# Refining a minibinder against an RNase H family protein

The target is an RNase H family protein from Enterocloster lavalensis.

Target sequence: MNRLTSQVNISITATPSKYCAVLAVEKGGTVHKKVVAEDRKASINSNTLQAAIAALKALNRPCMLDIYVNNDYMTGPIRNGWLTEWQRNGWRNARGREVKNRGQWQELAALMAPHSIRLTCTRDV

Starting binder: QSLEEMIEKQMKQIKALSIYAENSEEDYAKAIKKIREKAKKGPVSENEILDIFIDVLAKINSR

In silico complex, binder last:
């Protein structure tokens, strides 16, 4: 039954020196958390993708994912259909060049496939 | 931008990401204390402040 699919909240934070993803699920009024984190020297965008990859690897079944991230790097590919277009057009951006971080995006796209994903970019007000 | 303004900015961003916010105000106070001690030794960047707040979000003991 689709109604038994777990709801998982994923909070992603990255800097040029590390990333952290916190997975949380509420069952019976209790919140269960798992943290995946790694020291990693890379761009903030690459570390954001790596956090998402690591978080999804921690899941062992299809889930409904609410993913929260405090930048907009992932918004176009996930919410605005760019990921689907890249898969169709051979991984080229609007300028005809290879999409940056293509390998990470390809891995993330594969990991996302079994899940329902809602992405929220939090804002500093 | 003052140190206190950078601390406030990064703390707000981390709190907005913590939907099931089980981190206590004591946890944030500990992070702020670490940032201030680091600032006594030299300038501290926004990314370094965020690194320390990430430890609070993950409850990872920094050494």
């Amino acid at each position: 039954m689709n109604r038994l699919t777990s709801q998982v909240n994923i909070s992603i934070t990255a800097t040029p020196s590390k990333y952290c993803a916190v997975l949380a699920v509420e069952k019976g009024g209790t919140v269960h958390k798992k943290v995946v984190a790694e020291d990693r020297k890379a761009s903030i965008n690459s570390n954001t993708l790596q956090a998402a990859i690591a978080a999804l690897k921690a899941l062992n079944r299809p889930c409904m994912l609410d993913i929260y991230v405090n930048n907009d790097y992932m918004t176009g590919p996930i919410r605005n259909g760019w990921l689907t277009e890249w898969q169709r057009n051979g991984w080229r951006n609007a300028r005809g060049r290879e999409v940056k971080n293509r390998g990470q995006w390809q891995e993330l796209a594969a990991l996302m496939a079994p899940h329902s994903i809602r992405l929220t970019c939090t804002r500093d007000v | 931008q003052s140190l206190e303004e950078m601390i406030e900015k990064q703390m707000k961003q981390i709190k907005a990401l913590s939907i099931y916010a089980e981190n206590s105000e004591e946890d944030y106070a500990k992070a702020i204390k670490k940032i201030r001690e680091k600032a006594k030794k030299g300038p501290v960047s926004e990314n370094e402040i965020l690194d320390i707040f990430i430890d609070v979000l993950a409850k990872i003991n920094s050494r």

All structures and effects on binding described here are computed by structure prediction, not measured.

## 1. Q13E

After Q13E, the predicted affinity for the target is lower. The binder's Gln13, in helix 1, only grazes the target's Asn70 and Asp124. Glutamate forms a salt bridge with target Arg123, but binder Ile19 loses contact with target Tyr68. A negative charge near Asp124 may offset the new pairing. The starting sequence remains the working design.

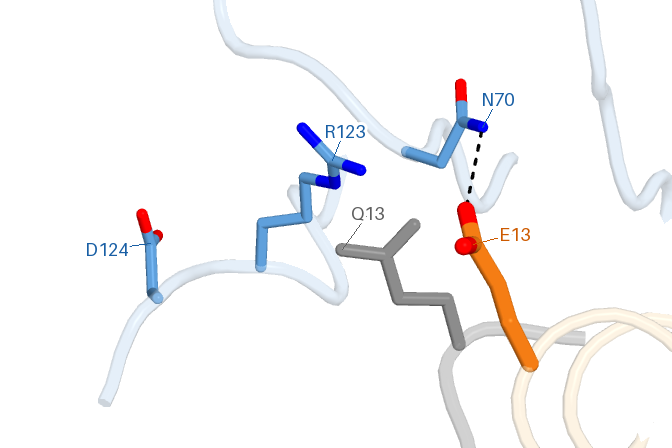
Q13E near target Asn70, Arg123 and Asp124, with the old side chain gray, the new one orange and target residues blue. Throughout, dashed lines are the polar contacts of just the one model drawn; a bond that most other predictions lack is treated as absent in the text.

## 2. I54W

Against the working design, the I54W candidate loses heavily on predicted affinity. The binder's Ile54, in helix 3, rests against target Thr13 and Lys18. With tryptophan, the model cannot place the binder reliably, perhaps because the rigid double ring is too bulky for this space. Isoleucine stays.

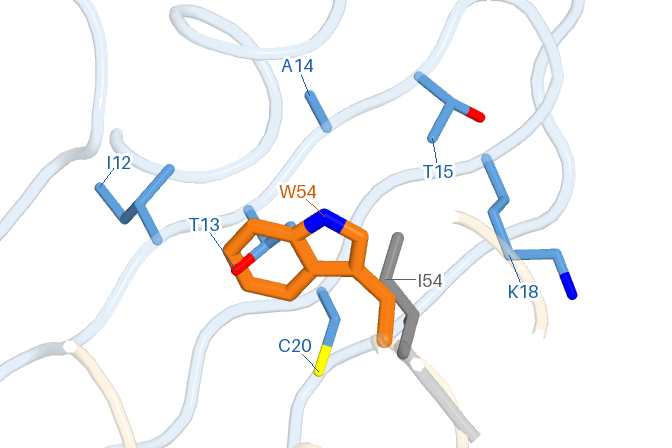
I54W laid onto the earlier pose, beside target Thr13, Lys18 and Cys20.

## 3. Y20L

With Y20L, binding to the target drops, per the model. From a binder loop, Tyr20 lies across the target's strand residues Asn9, Ala24 and Val31 and hydrogen-bonds to Asn9. Leucine, shorter and without a hydroxyl, only brushes these residues, which probably explains the loss. Tyrosine stays.

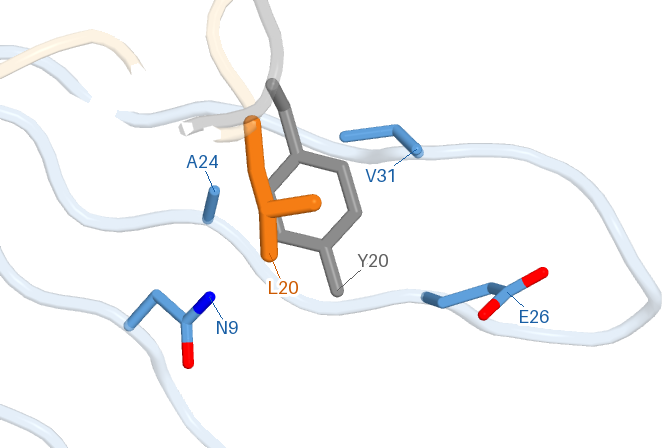
Y20L near target Asn9, Ala24 and Val31.

## 4. A58G

The model says A58G greatly weakens the interface. The binder's Ala58, in helix 3, makes slight contact with target Cys20 and Val35, and the glycine candidate has no dependable docked position. Glycine removes the methyl group and tends to destabilize helices, and either effect could contribute. The substitution is dropped.

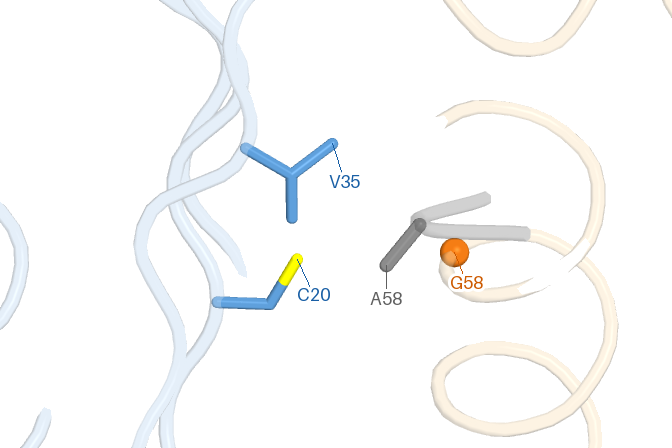
A58G opposite target Cys20 and Val35.

## 5. Y20M

Relative to the working design, Y20M is predicted to be detrimental to binding. Methionine reaches target Asn9 but gives up tyrosine's hydrogen bond and its packing with target Ala24 and Val31, although binder Asn61 gains a hydrogen bond to the backbone of target Val35. A flexible chain seems to cover this patch less well than a flat ring, and Tyr20 is retained.

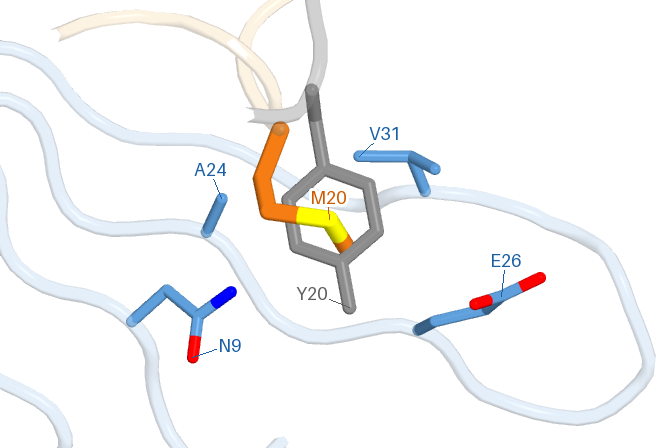
Y20M near target Asn9, Ala24 and Val31.

## 6. E22Y

With the working design as the baseline, E22Y leaves predicted affinity about level. The binder's loop residue Glu22 hardly meets target Lys33. Tyrosine lies against that lysine, as aromatic rings often do, while binder Ile19 loses contact with target Tyr68. The gain and loss may cancel, and glutamate stays.

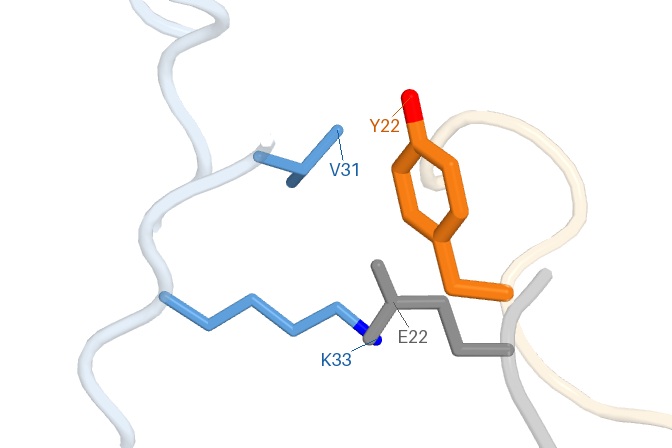
E22Y beside target Val31 and Lys33.

## 7. L50Q

After L50Q, the computed affinity is lower. The binder's Leu50, in helix 3, sits against target Thr13 and Thr15, whereas glutamine keeps only Thr15. Elsewhere, binder Ile60 meets target Val35 and binder Ile19 leaves target Tyr68. Threonines offer methyl groups as well as hydroxyls, so a nonpolar neighbor may suit them better. Leucine stays.

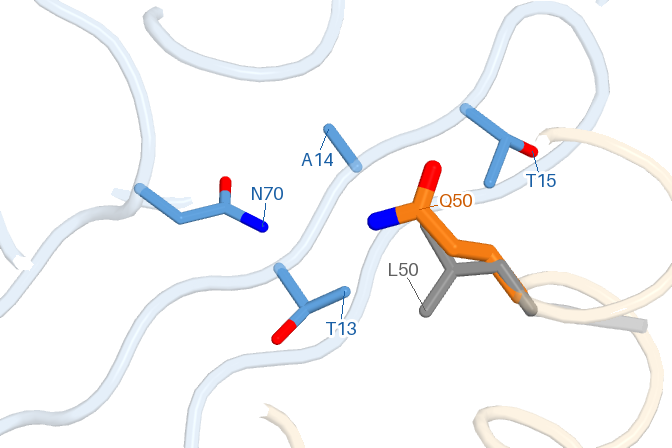
L50Q near target Thr13 and Thr15.

## 8. A58V

Against the working design, the A58V candidate wins on predicted affinity. Valine settles against target Cys20 and Val35, which alanine only skims. Binder Asn61 also gains contact with target Val22 and a hydrogen bond to target Lys33, while binder Leu17 leaves target Asn70. Glycine, alanine and valine fare progressively better here, suggesting a nonpolar space worth filling. A58V joins the working design.

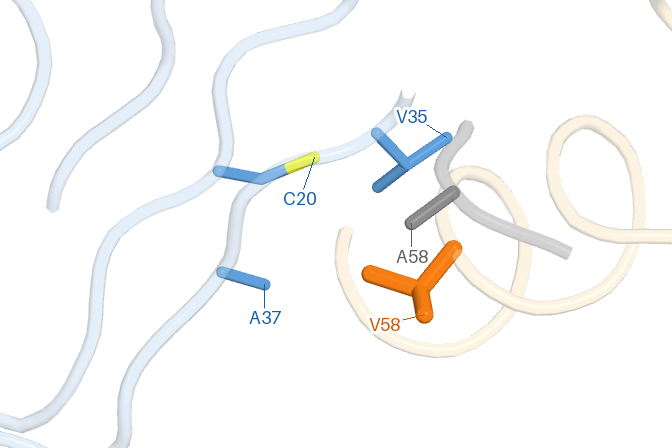
A58V opposite target Cys20, Val35 and Ala37.

## 9. L17Y

With L17Y, modelled binding falls. The binder's Leu17, in helix 1, makes a backbone hydrogen bond to target Ser11 and contacts target Thr13, Tyr68, Val69 and Thr122. Tyrosine keeps most of this and adds packing and a backbone-directed hydrogen bond at target Asn70. However, it loses Thr13, and binder Ile19 again leaves Tyr68. These trades do not clearly explain the decline. Leucine stays.

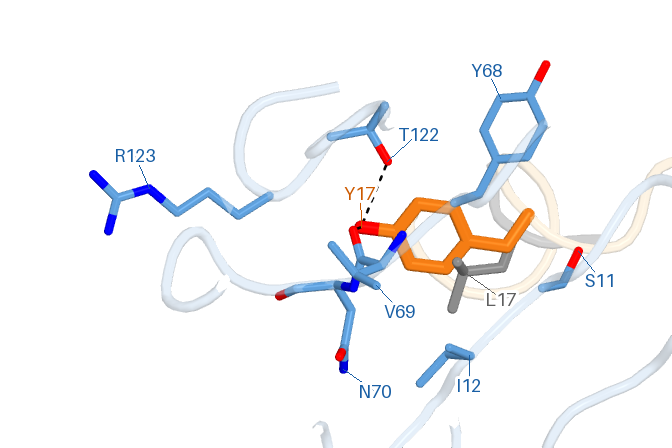
L17Y among target Ser11, Tyr68, Val69, Asn70 and Thr122.

## 10. A16L

The model says A16L leaves the interface about as strong as before. The binder's Ala16, in helix 1, rests on target Thr122, while leucine only grazes Thr122 and Ser11. Binder Leu17 trades target Ser11, Tyr68 and Val69 for Cys20 and Val22, and binder Gln13 hydrogen-bonds to target Asn70. The extra bulk appears to shift the helix without net benefit, so alanine stays.

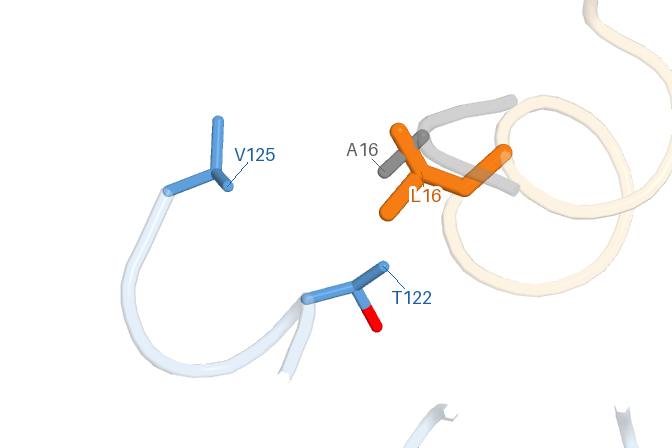
A16L near target Thr122 and Val125.

## 11. I54M

I54M is likely to benefit binding relative to the working design, according to the prediction. Methionine keeps isoleucine's contacts with target Thr13 and Lys18 and extends to Ala14, Tyr19 and Cys20. Binder Asn61 also packs against target Lys33. A slim, flexible chain can plausibly follow a surface that tryptophan cannot fit. I54M is carried forward with A58V.

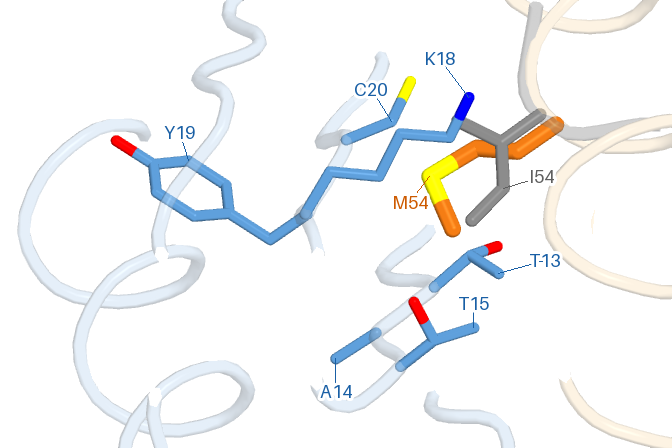
I54M among target Thr13, Ala14, Lys18, Tyr19 and Cys20.

## 12. L57F

With the working design as the baseline, L57F raises predicted affinity. The binder's Leu57, in helix 3, now sits only loosely against target Thr13, Cys20 and Val22. Phenylalanine makes firm contact with Val22, its broad ring perhaps closing a gap.

The surroundings adjust too, so the ring may not act alone. Binder Ser18 meets target Val22 and binder Val58 reaches target Ala37, while helix 1 gives up contacts with target Tyr68 and Thr122. Binder Asp55 also approaches the like-charged target Asp39. L57F joins the working design.

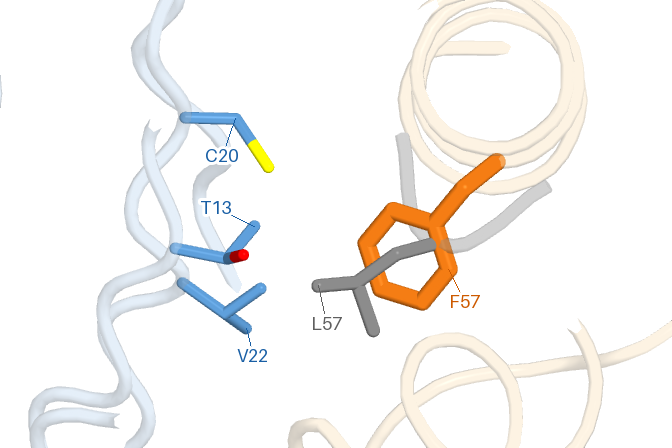
L57F opposite target Thr13, Cys20 and Val22.

## 13. N47V

After N47V, the predicted affinity is much lower. The binder's Asn47, in helix 3, contacts target Thr15 and Pro16, and so does valine. Binder Asp51 even gains a salt bridge with target Lys18, though binder Ser18 leaves target Val22. The contacts do not account for so large a drop. Asparagine stays.

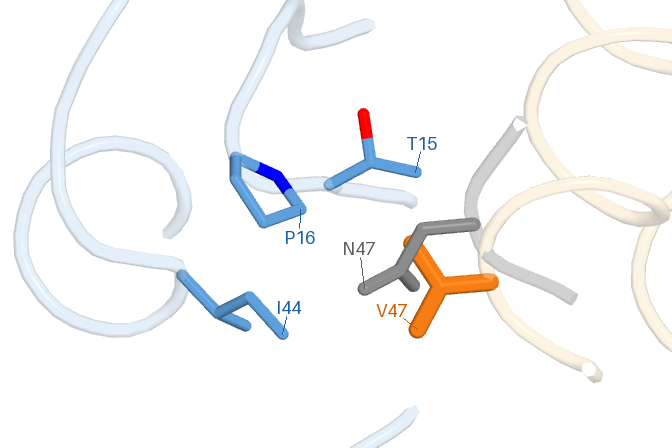
N47V near target Thr15, Pro16 and Ile44.

## 14. Y20G

Against the working design, the Y20G candidate loses by a wide margin on predicted affinity. Glycine makes no lasting contact where tyrosine covers target Asn9, Ala24 and Val31. Nearby, binder Leu17 slips from target Ile12 and Thr13 toward Tyr68, and binder Ser18 leaves target Val22. The ring probably helps anchor this stretch of the binder, and it is retained.

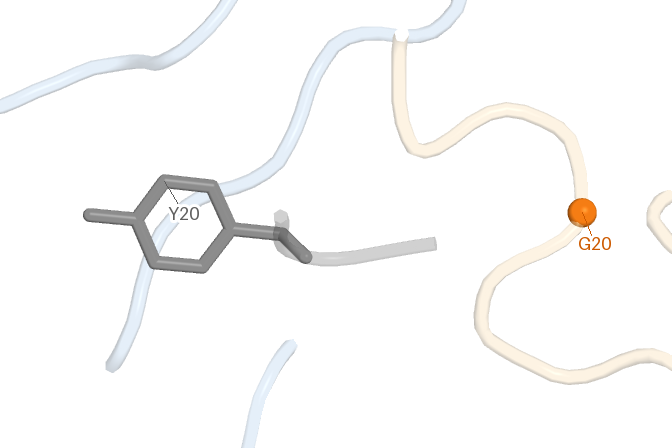
Y20G with the old binder laid onto the new pose, where no target residue is close enough to be drawn.

## 15. F57M

With F57M, binding drops in the model. Like the earlier leucine, methionine only brushes target Thr13, Cys20 and Val22. Binder Leu17 moves from target Ile12 and Thr13 back to Tyr68 and Val69, and binder Ser18 loses Val22. The side chain that suits position 54 apparently lacks the breadth needed here. Phenylalanine stays.

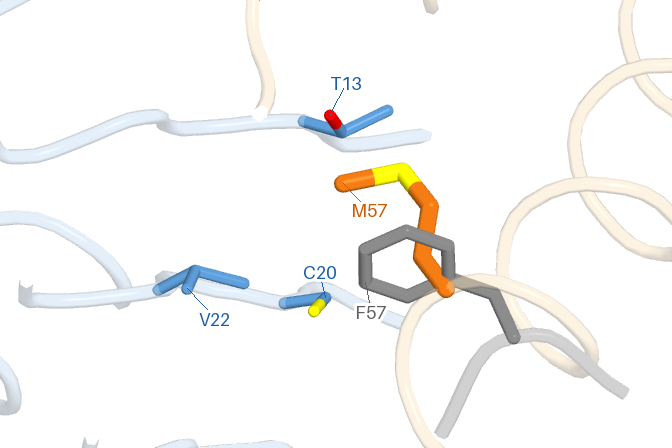
F57M opposite target Thr13, Cys20 and Val22.

## 16. D51P

The model says D51P weakens the interface. The binder's Asp51, in helix 3, hydrogen-bonds to target Thr15 and Ser17 and lies against Thr15 and Lys18. Proline keeps none of these contacts, and binder Asn47 loses target Pro16. Both the missing carboxylate and proline's tendency to distort helices may matter. Aspartate stays.

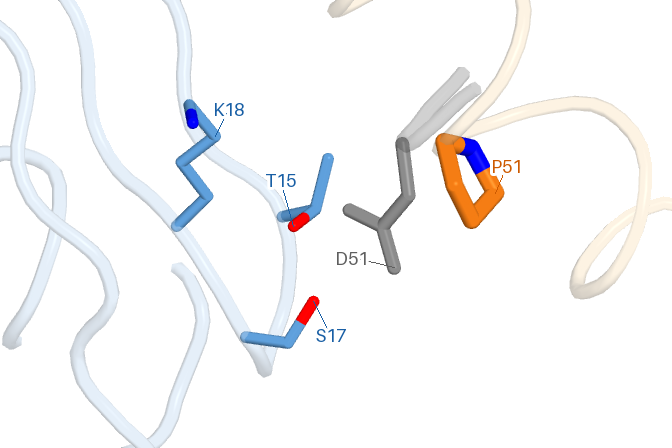
D51P near target Thr15, Ser17 and Lys18.

## The final design

The best design is I54M+L57F+A58V. It is predicted to bind far better than the starting sequence, with a confidently modelled interface.

Final binder: QSLEEMIEKQMKQIKALSIYAENSEEDYAKAIKKIREKAKKGPVSENEILDIFMDVFVKINSR

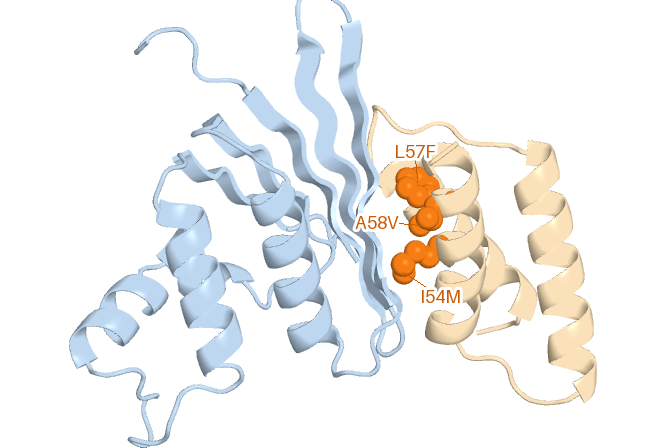
The final complex, with the target pale blue, the binder pale orange and the side chains that differ from the start as orange spheres.

## What this target wants from a binder

The predictions favor well-fitted nonpolar side chains on binder helix 3, facing the target's strands. Position 54 does best with flexible methionine along target Thr13 and Lys18 through Cys20. Position 57 prefers an aromatic ring against target Val22, and position 58 prefers compact valine against target Cys20, Val35 and Ala37. Leucine beats glutamine at position 50, beside target Thr15.

Around this core, the predictions favor keeping binder Tyr20 over target Asn9, Ala24 and Val31, and binder Leu17 at target Ser11 through Thr13. At the target's loop around Pro16, they favor the binder's polar Asn47 and hydrogen-bonding Asp51. Binder Asp55 pairs with target Lys18 and binder Asn61 hydrogen-bonds to target Lys33, though neither position is tested directly.

The predictions argue most strongly against tryptophan at binder position 54, glycine at 20 or 58, and valine at 47, and also against proline at 51. Larger side chains at 16 and 22 bring no clear gain. A new salt bridge or hydrogen bond, as with Glu13 or Tyr17 on the binder, does not by itself ensure better predicted binding.